Our target is a response regulator from Pelagibacterium, or possibly a single domain of one. The site we are looking at combines a largely hydrophobic helical surface with a neighbouring strand and loop, and our binder is a nanobody of 122 residues.

Here is the target: MNVHYLPADAPILIIDDEFLVLWMLQDELQRLGFRSIHTASNVDSSLALVNDREFSFAFLDVNLGEQKSFPIAKVLQERGIPFAFVTGYGRAGLEGKFEETAVLHKPVSRAAIDEVVAIAH

And here is the starting nanobody: QVQLVESGGGLVQAGGSLRLSCAASGSDFRLILMGWYRQAPGKQRELVAVIQIDGTAIYADSVEGRSTISSDNAKNTVYLQLSSLKPEDTAVYYCNAFVSSLSGPGISDTYWGQGTQVTVSS

Predicted structure:
Amino acid sequence: MNVHYLPADAPILIIDDEFLVLWMLQDELQRLGFRSIHTASNVDSSLALVNDREFSFAFLDVNLGEQKSFPIAKVLQERGIPFAFVTGYGRAGLEGKFEETAVLHKPVSRAAIDEVVAIAH
Amino acid sequence: QVQLVESGGGLVQAGGSLRLSCAASGSDFRLILMGWYRQAPGKQRELVAVIQIDGTAIYADSVEGRSTISSDNAKNTVYLQLSSLKPEDTAVYYCNAFVSSLSGPGISDTYWGQGTQVTVSS
């Protein structure tokens, strides 16, 4: 089990169409010491970010308006980038996909964030 | 690029009130939400209150009933009214803004002010 923390300058991606959720997650990651936090609120801007640079971890809402975030998740899997889904509906919203990916339930607790970031190390 | 300038801090007697203000300025941004944090000596920075551009406000339990956050969206300015102040409220108060880029919609970023000192004497 790897328990080492990511470095403070490790780039983290947060994807959610709810700005308060983006802000809350970004705020907690800053408290954990991360200095490179990138946020996006739709599929197109998210794919542009992922195509433009590497990320060390990502948090993905399952639903981005009318679209699912699955195209983004597939790109992250193909590149070996660890990520967790953030959802109000648990694994049911994943439609049987991504069974080994961590899921955080909304509202997301500080402890849950700490756990998934530590595991990804 | 966004700059945040806080004002309204100072020395006040216990039981008194203060009104903090924070003005956002710059280019290529649209405010999503603004808020206030504080950091007391020897403590971690903590949330005080935030307000979204649509007027939705959230308050930390530590200031429940003793603070009111409001905004003037035409001036990109947020206000924090603190009342019934206690020596425990002594801290540096920081303005925070979450913004989106006008040139890259769907991308957001966070900005911080330099802080304003509030000192509550007994």
């Amino acid at each position: 089990m790897n328990v080492h923390y990511l470095p403070a300058d490790a780039p983290i991606l947060i994807i959610d169409d709810e700005f308060l959720v983006l802000w809350m997650l970004q705020d907690e990651l800053q408290r954990l010491g991360f200095r490179s936090i990138h946020t996006a609120s739709n599929v197109d801007s998210s794919l542009a970010l992922v195509n433009d640079r590497e990320f060390s971890f990502a948090f993905l809402d399952v639903n981005l308006g009318e679209q699912k975030s699955f195209p983004i998740a597939k790109v992250l899997q193909e590149r070996g980038i660890p990520f967790a889904f953030v959802t109000g509906y648990g694994r049911a919203g994943l439609e049987g996909k991504f069974e080994e990916t961590a899921v955080l339930h909304k509202p997301v607790s500080r402890a849950a964030i700490d756990e998934v970031v530590a595991i990804a190390h | 690029q966004v700059q945040l300038v806080e004002s309204g801090g100072g020395l006040v007697q216990a039981g008194g009130s203060l009104r903090l203000s924070c003005a956002a300025s710059g280019s290529d941004f649209r405010l999503i939400l603004m808020g206030w944090y504080r950091q007391a000596p020897g403590k971690q920075r903590e949330l005080v209150a935030v307000i979204q551009i649509d007027g939705t406000a959230i308050y930390a339990d530590s200031v429940e009933g003793r603070s009111t956050i409001s905004s003037d969206n035409a001036k990109n300015t947020v206000y924090l009214q603190l009342s019934s102040l206690k020596p425990e409220d002594t801290a540096v108060y920081y303005c925070n803004a979450f913004v989106s880029s006008l040139s890259g919609p769907g991308i957001s970023d966070t900005y911080w002010g330099q802080g304003t000192q509030v000192t509550v004497s007994s």

We number sequentially along each chain, without an antibody numbering scheme. All the structures are models, and whether a change helps or hurts binding is a computed prediction that no experiment has checked.

At the start, the nanobody's L33, Y37, L47, V50 and F98 gather around the target's W23. Its I32 rests on target F19, and its I58 on target L20. Further along, CDR3 makes backbone hydrogen bonds to target T39 and S41. A script picks the mutations, and we compare each mutant with the running best, initially this starting design.

## Mutant 1: positions 106 and 107

We begin in CDR3 with G106→S + I107→N, which is predicted to be strongly deleterious. Originally, G106 makes a backbone-to-backbone hydrogen bond with target S41, and I107 lies against target L49. The mutant cannot be placed reliably on the target, so we have no new contacts to read. Losing glycine's flexibility could matter, as could putting an amide beside a leucine, but this pair cannot tell us which.

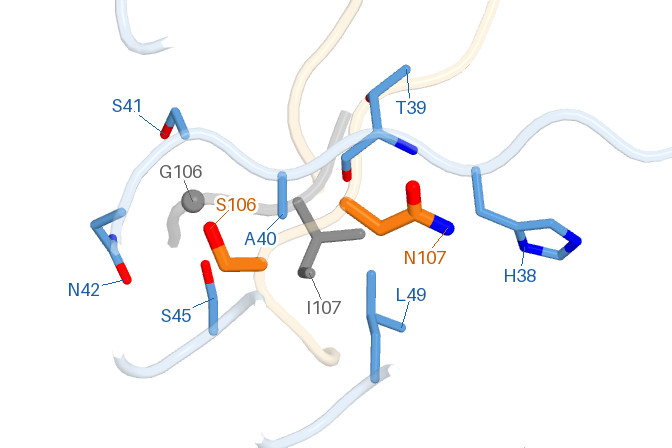
G106→S + I107→N laid onto the earlier pose near target T39, S41, S45 and L49, with old side chains gray, new ones orange and target residues blue. Here and below, any dashes link polar atoms that lie close in one sampled model; some don't hold up in repeat predictions, and the text doesn't count them.

## Mutant 2: positions 96 and 106

N96→L + G106→I is predicted to be very harmful. The binder's N96 has been hydrogen bonding to target W23, which a leucine side chain cannot do, and isoleucine adds a branched group where G106 meets target S41. Either could be the trouble. Again the model finds no trustworthy arrangement, and we keep the starting design.

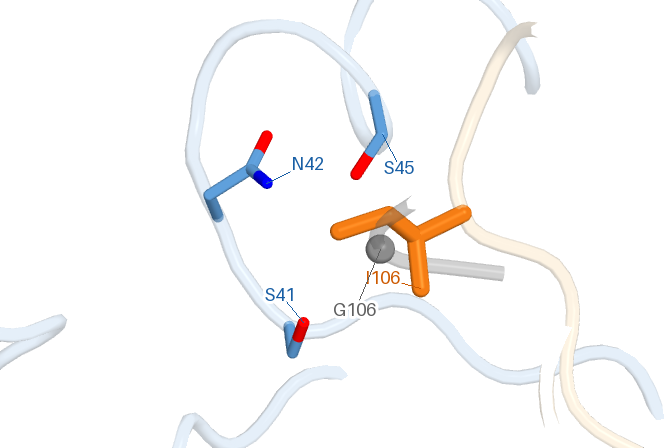
G106→I laid onto the earlier pose, beside target S41, N42 and S45.

## Mutant 3: position 32

Now to CDR1, where I32→H is predicted to be beneficial. Histidine sits against target F19, as isoleucine did, and the binder's neighbouring L33 now reaches F19 too. A flat imidazole may suit the phenyl ring better than a branched aliphatic group does. We carry H32 forward in the new running best.

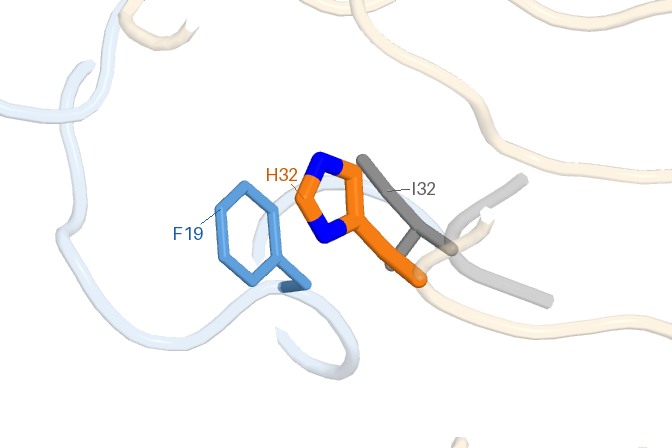
I32→H next to target F19.

## Mutant 4: position 107

The prediction for I107→Q is that it is harmful. Glutamine still reaches target L49, but next door the binder's G106 loses its backbone hydrogen bond to target S41. So a contact can survive while its surroundings suffer: a flexible, polar side chain probably anchors this stretch less well. Isoleucine stays.

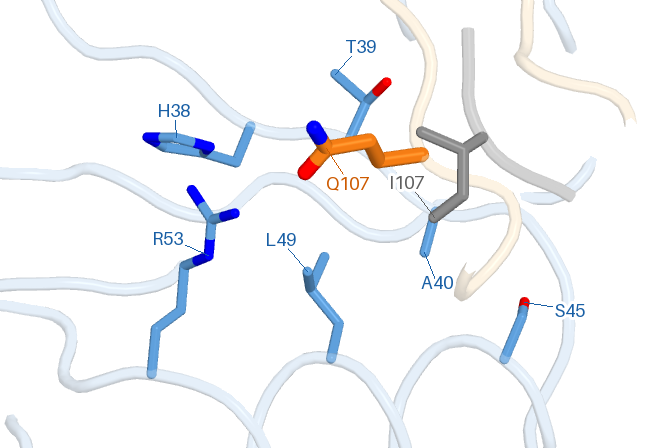
I107→Q among target T39, A40, S45 and L49.

## Mutant 5: positions 58 and 98

With I58→G + F98→Y, we get a mutant predicted to be severely deleterious. In the running best, I58 covers target L20, while F98 nestles among target F19, L22 and W23. Glycine removes the first side chain altogether, and tyrosine brings a hydroxyl to a greasy patch. With no dependable model of the complex, we cannot divide the blame, and we keep neither.

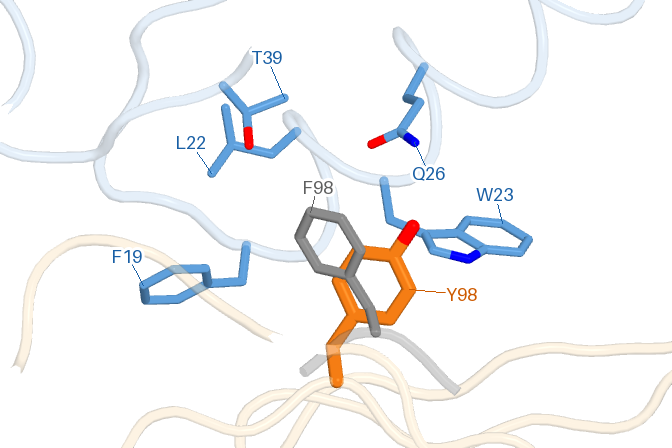
F98→Y with target F19, L22, W23 and Q26.

## Mutant 6: position 106

G106→L is predicted to be deleterious. Leucine keeps the backbone bond to target S41, adds packing against that residue and makes a backbone hydrogen bond to target S45. Elsewhere, though, the binder's L33 loses touch with target F19. Perhaps making room for a side chain here shifts the whole nanobody, at a cost the local gains do not repay. We stay with glycine.

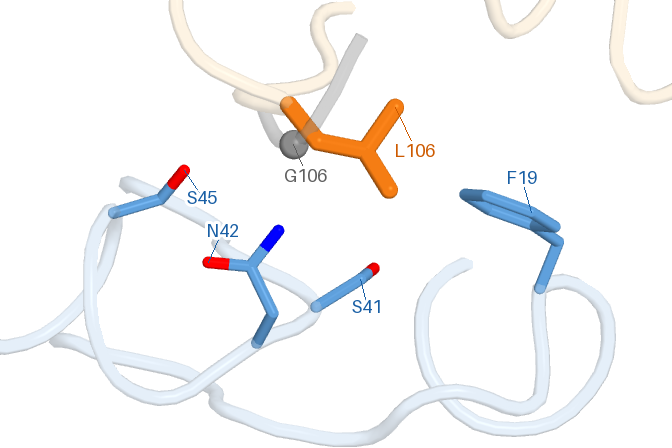
G106→L near target S41, N42 and S45.

## Mutant 7: position 32

Back in CDR1, H32→T is predicted to be highly harmful. Histidine was resting on target F19, and with threonine no convincing docked structure emerges. Both isoleucine and histidine support a contact here, so threonine may simply offer too little surface to the ring. H32 remains.

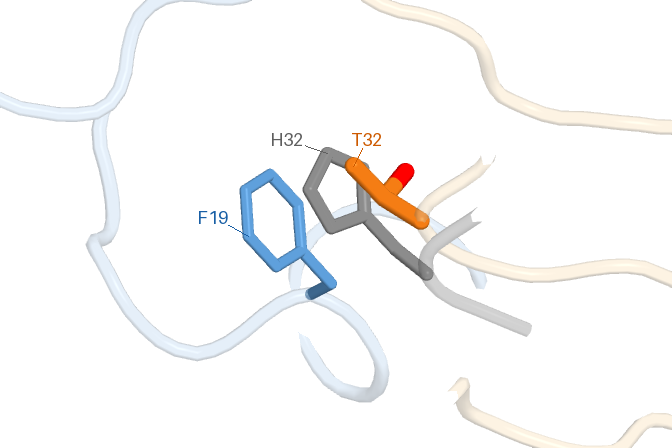
H32→T beside target F19.

## Mutant 8: position 107

On its own, I107→N is predicted to be strongly deleterious. Where isoleucine leaned on target L49, asparagine only grazes L49 and T39, and the bond from the binder's G106 to target S41 disappears. Compare glutamine, which is just as much an amide but longer, held on to L49 and cost less. Both reach and hydrophobicity seem to count, and we keep I107. This mutation could also account for mutant 1, though that tells us nothing about serine at 106.

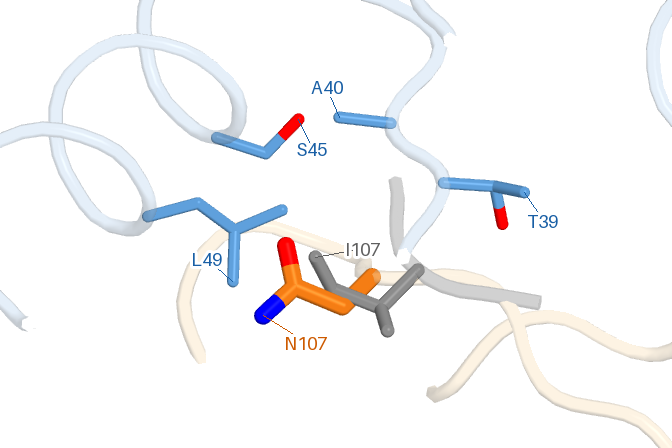
I107→N with target T39, A40, S45 and L49.

## Mutant 9: positions 52 and 108

Q52→T + S108→I is predicted to be helpful. In CDR2, threonine takes over glutamine's contact with target L20. In CDR3, S108 offered only a backbone hydrogen bond to target T39. Isoleucine retains that, pairs backbone to backbone with T39, and packs against target F19, T39, A40 and S41.

The neighbours adjust too. The binder's T56 reaches target L20, Y37 trades packing on target W23 for a hydrogen bond to it, and F98 picks up target Q26, while L33 and F98 both let go of target F19. It is plausible that I108 fills a hydrophobic space between helix and strand, but the two mutations arrive together, so neither gets sole credit. Both join the running best.

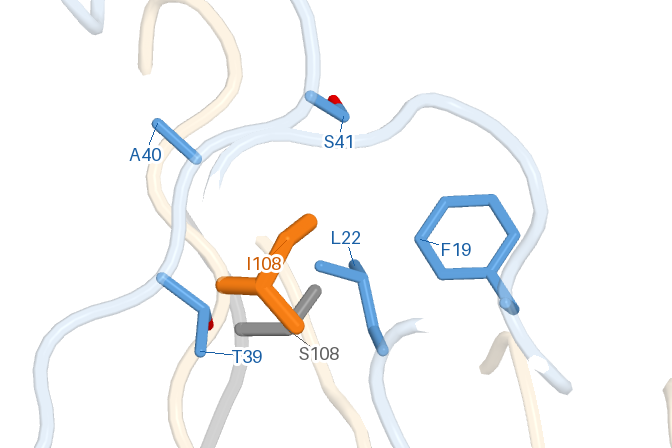
S108→I among target F19, L22, T39, A40 and S41.

## Mutant 10: position 98

Next comes F98→M, predicted to be beneficial. Methionine touches the same target residues as phenylalanine did, L22, W23 and Q26, so the contacts alone do not explain the gain. A flexible hydrophobic chain may follow the helix surface more comfortably than a rigid ring. We carry M98 forward.

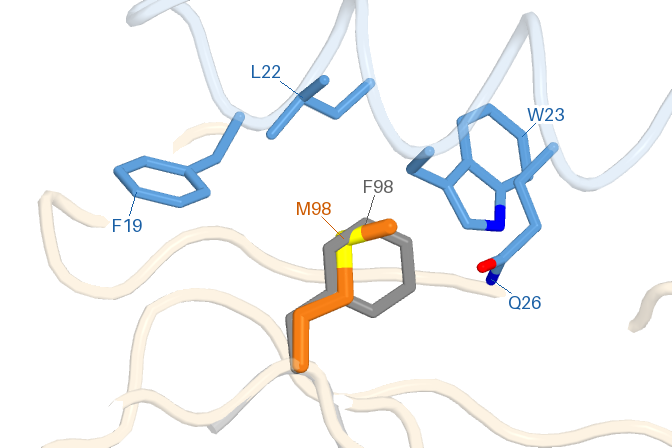
F98→M against target L22, W23 and Q26.

## Mutant 11: position 101

S101→F, also in CDR3, is predicted to be harmful. Neither serine nor phenylalanine makes a lasting contact with the target, yet the binder's I107 loses the packing it has by now against target S45. The effect is presumably indirect, perhaps through the shape of the loop. We leave S101 in place.

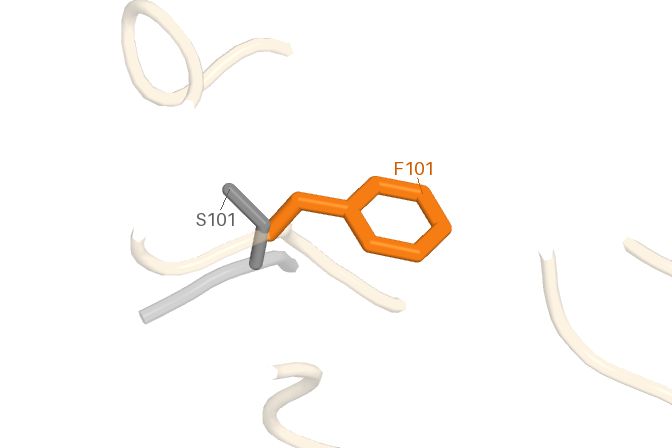
S101→F, with no target residue near enough to be drawn.

## Mutant 12: positions 58 and 104

For I58→V + G104→S, the change is predicted to be helpful. Valine is a little smaller than isoleucine and still meets target L20, while position 104 has no persistent target contact before or after. The contacts leave this result unexplained; a neater fit at 58 and a steadier CDR3 are both possible. The running best takes both mutations.

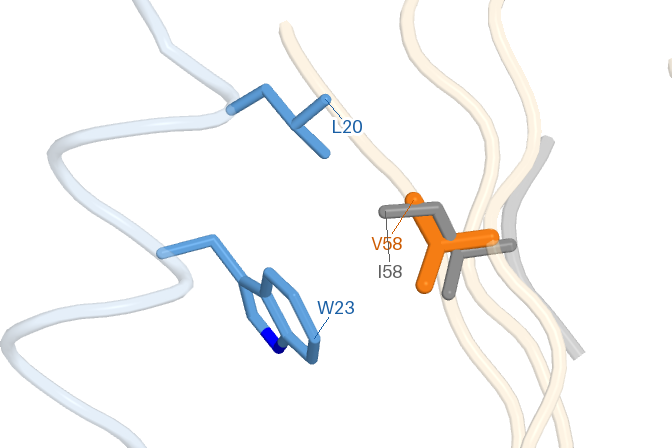
I58→V near target L20 and W23.

## Mutant 13: positions 33 and 107

L33→W + I107→P is predicted to be very deleterious. The binder's L33 has been lying against target L20 and W23; tryptophan keeps W23 but exchanges L20 for F19. Proline merely brushes target S45, where isoleucine covered both S45 and L49. The binder's G106 switches its backbone hydrogen bond from target S41 to S45, and M98 comes away from target W23 and Q26. A bulky ring may crowd the helix, and proline may distort the loop. We cannot separate the two, and we drop both.

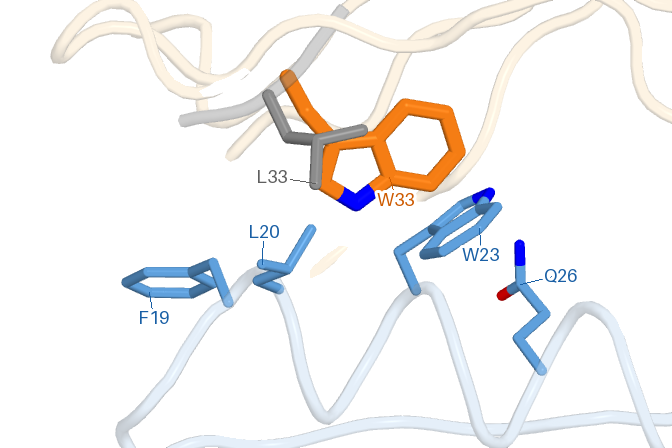
L33→W with target F19, L20, W23 and Q26.

## Mutant 14: position 108

I108→L, a swap between isomers, is predicted to be deleterious. The backbone bonds to target T39 survive, as does packing on F19 and T39. But leucine reaches target L22 and gives up A40 and S41, and the binder's M98 loses target Q26. Isoleucine branches closer to the backbone, which probably fits this strand better, and it stays.

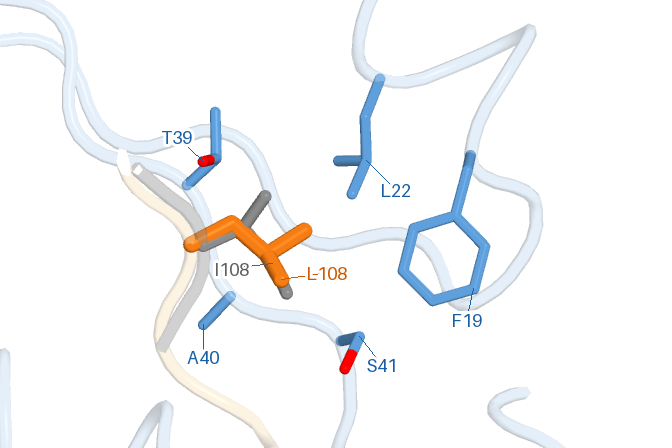
I108→L among target F19, L22, T39, A40 and S41.

## Mutant 15: position 50

In CDR2, V50→Y is predicted to be harmful. Valine touches target W23, and tyrosine touches both W23 and L20. Notice, however, that the binder's V58 loses its own contact with L20. The larger ring seems to displace a neighbour that was already doing the job, so we keep V50.

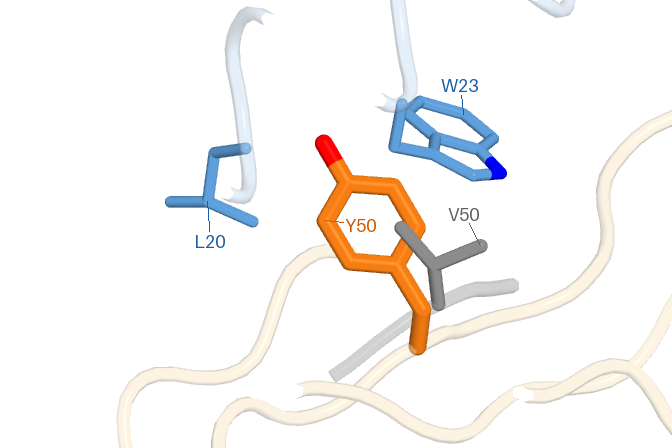
V50→Y beside target L20 and W23.

## Mutant 16: positions 58 and 108

Together, V58→I + I108→F are predicted to be deleterious. Position 58 contacts target L20 either way. Phenylalanine keeps all of I108's contacts and adds target L22, but the binder's M98 loses target Q26. We saw the same exchange with leucine at 108, which suggests that reaching toward L22 disturbs M98. The return to isoleucine at 58 may also contribute, and the running best is unchanged.

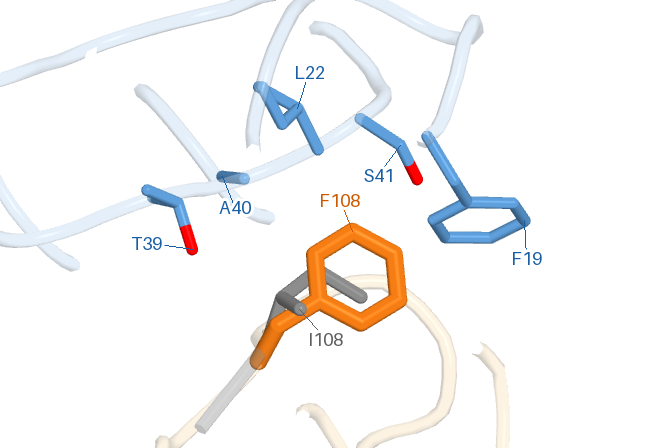
I108→F among target F19, L22, T39, A40 and S41.

## Mutant 17: position 106

G106→T is predicted to be strongly harmful. Threonine preserves the backbone bond to target S41, hydrogen bonds to target N42 and S45, and packs against N42. Meanwhile, the binder's I108 comes away from target A40 and S41. As with leucine here, local gains accompany a loss elsewhere, suggesting that a side chain at 106 interferes with how the binder settles. We retain glycine.

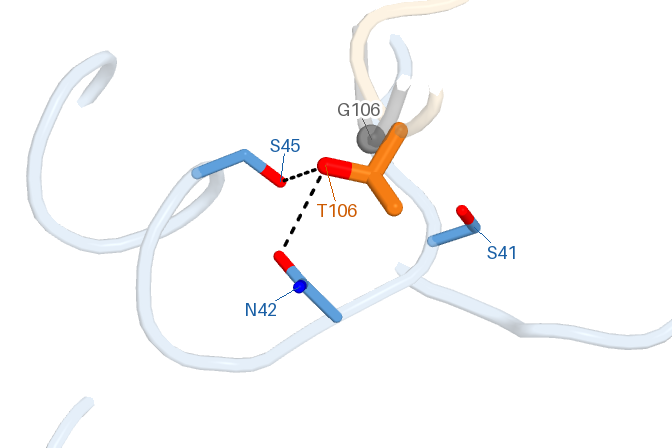
G106→T next to target S41, N42 and S45.

## What this target wants

The overall best is mutant 12, which carries I32→H + Q52→T + I58→V + F98→M + G104→S + S108→I. Its interface is modelled with confidence, and it is predicted to bind much better than the start.

Here is its sequence: QVQLVESGGGLVQAGGSLRLSCAASGSDFRLHLMGWYRQAPGKQRELVAVITIDGTAVYADSVEGRSTISSDNAKNTVYLQLSSLKPEDTAVYYCNAMVSSLSSPGIIDTYWGQGTQVTVSS

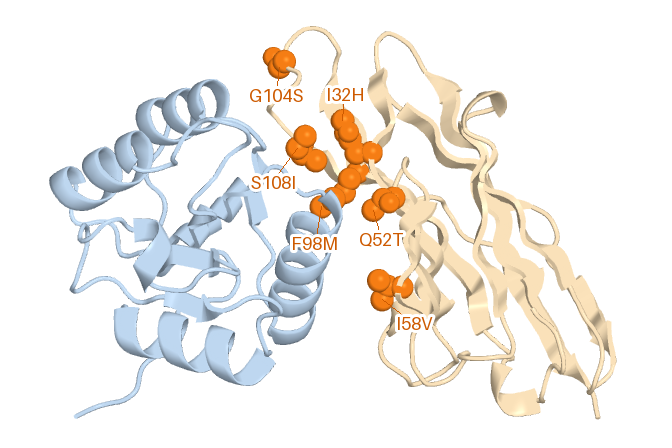
The final complex, with the target pale blue, the binder pale orange and the side chains that differ from the start as orange spheres.

So what do the predictions favor? On the helix, they favor moderately sized hydrophobic side chains around target W23: the binder's L33, L47 and V50, with a flexible methionine at 98. Histidine at 32 is the preferred partner for target F19, and the compact T52 and V58 cover target L20, although each was introduced as part of a pair. The polar contacts come from the binder's Y37, bonding to target W23 and D27, and T110, bonding to target Q26; neither was varied.

Along the strand and loop, the predictions favor glycine at binder position 106 and isoleucine at both 107 and 108. That combination keeps the backbone bonded to target T39 and S41, with I107 against target S45 and L49, and I108 bridging from the strand to target F19.

They disfavor amides at 107, threonine at 32, leucine at 108, and aromatic bulk at 50 or 101. Every side chain tried at 106, alone or in a pair, also comes with a worse prediction. Above all, be wary of a new contact that costs a neighbour its own, because on this surface the predictions favor side chains that leave each other room.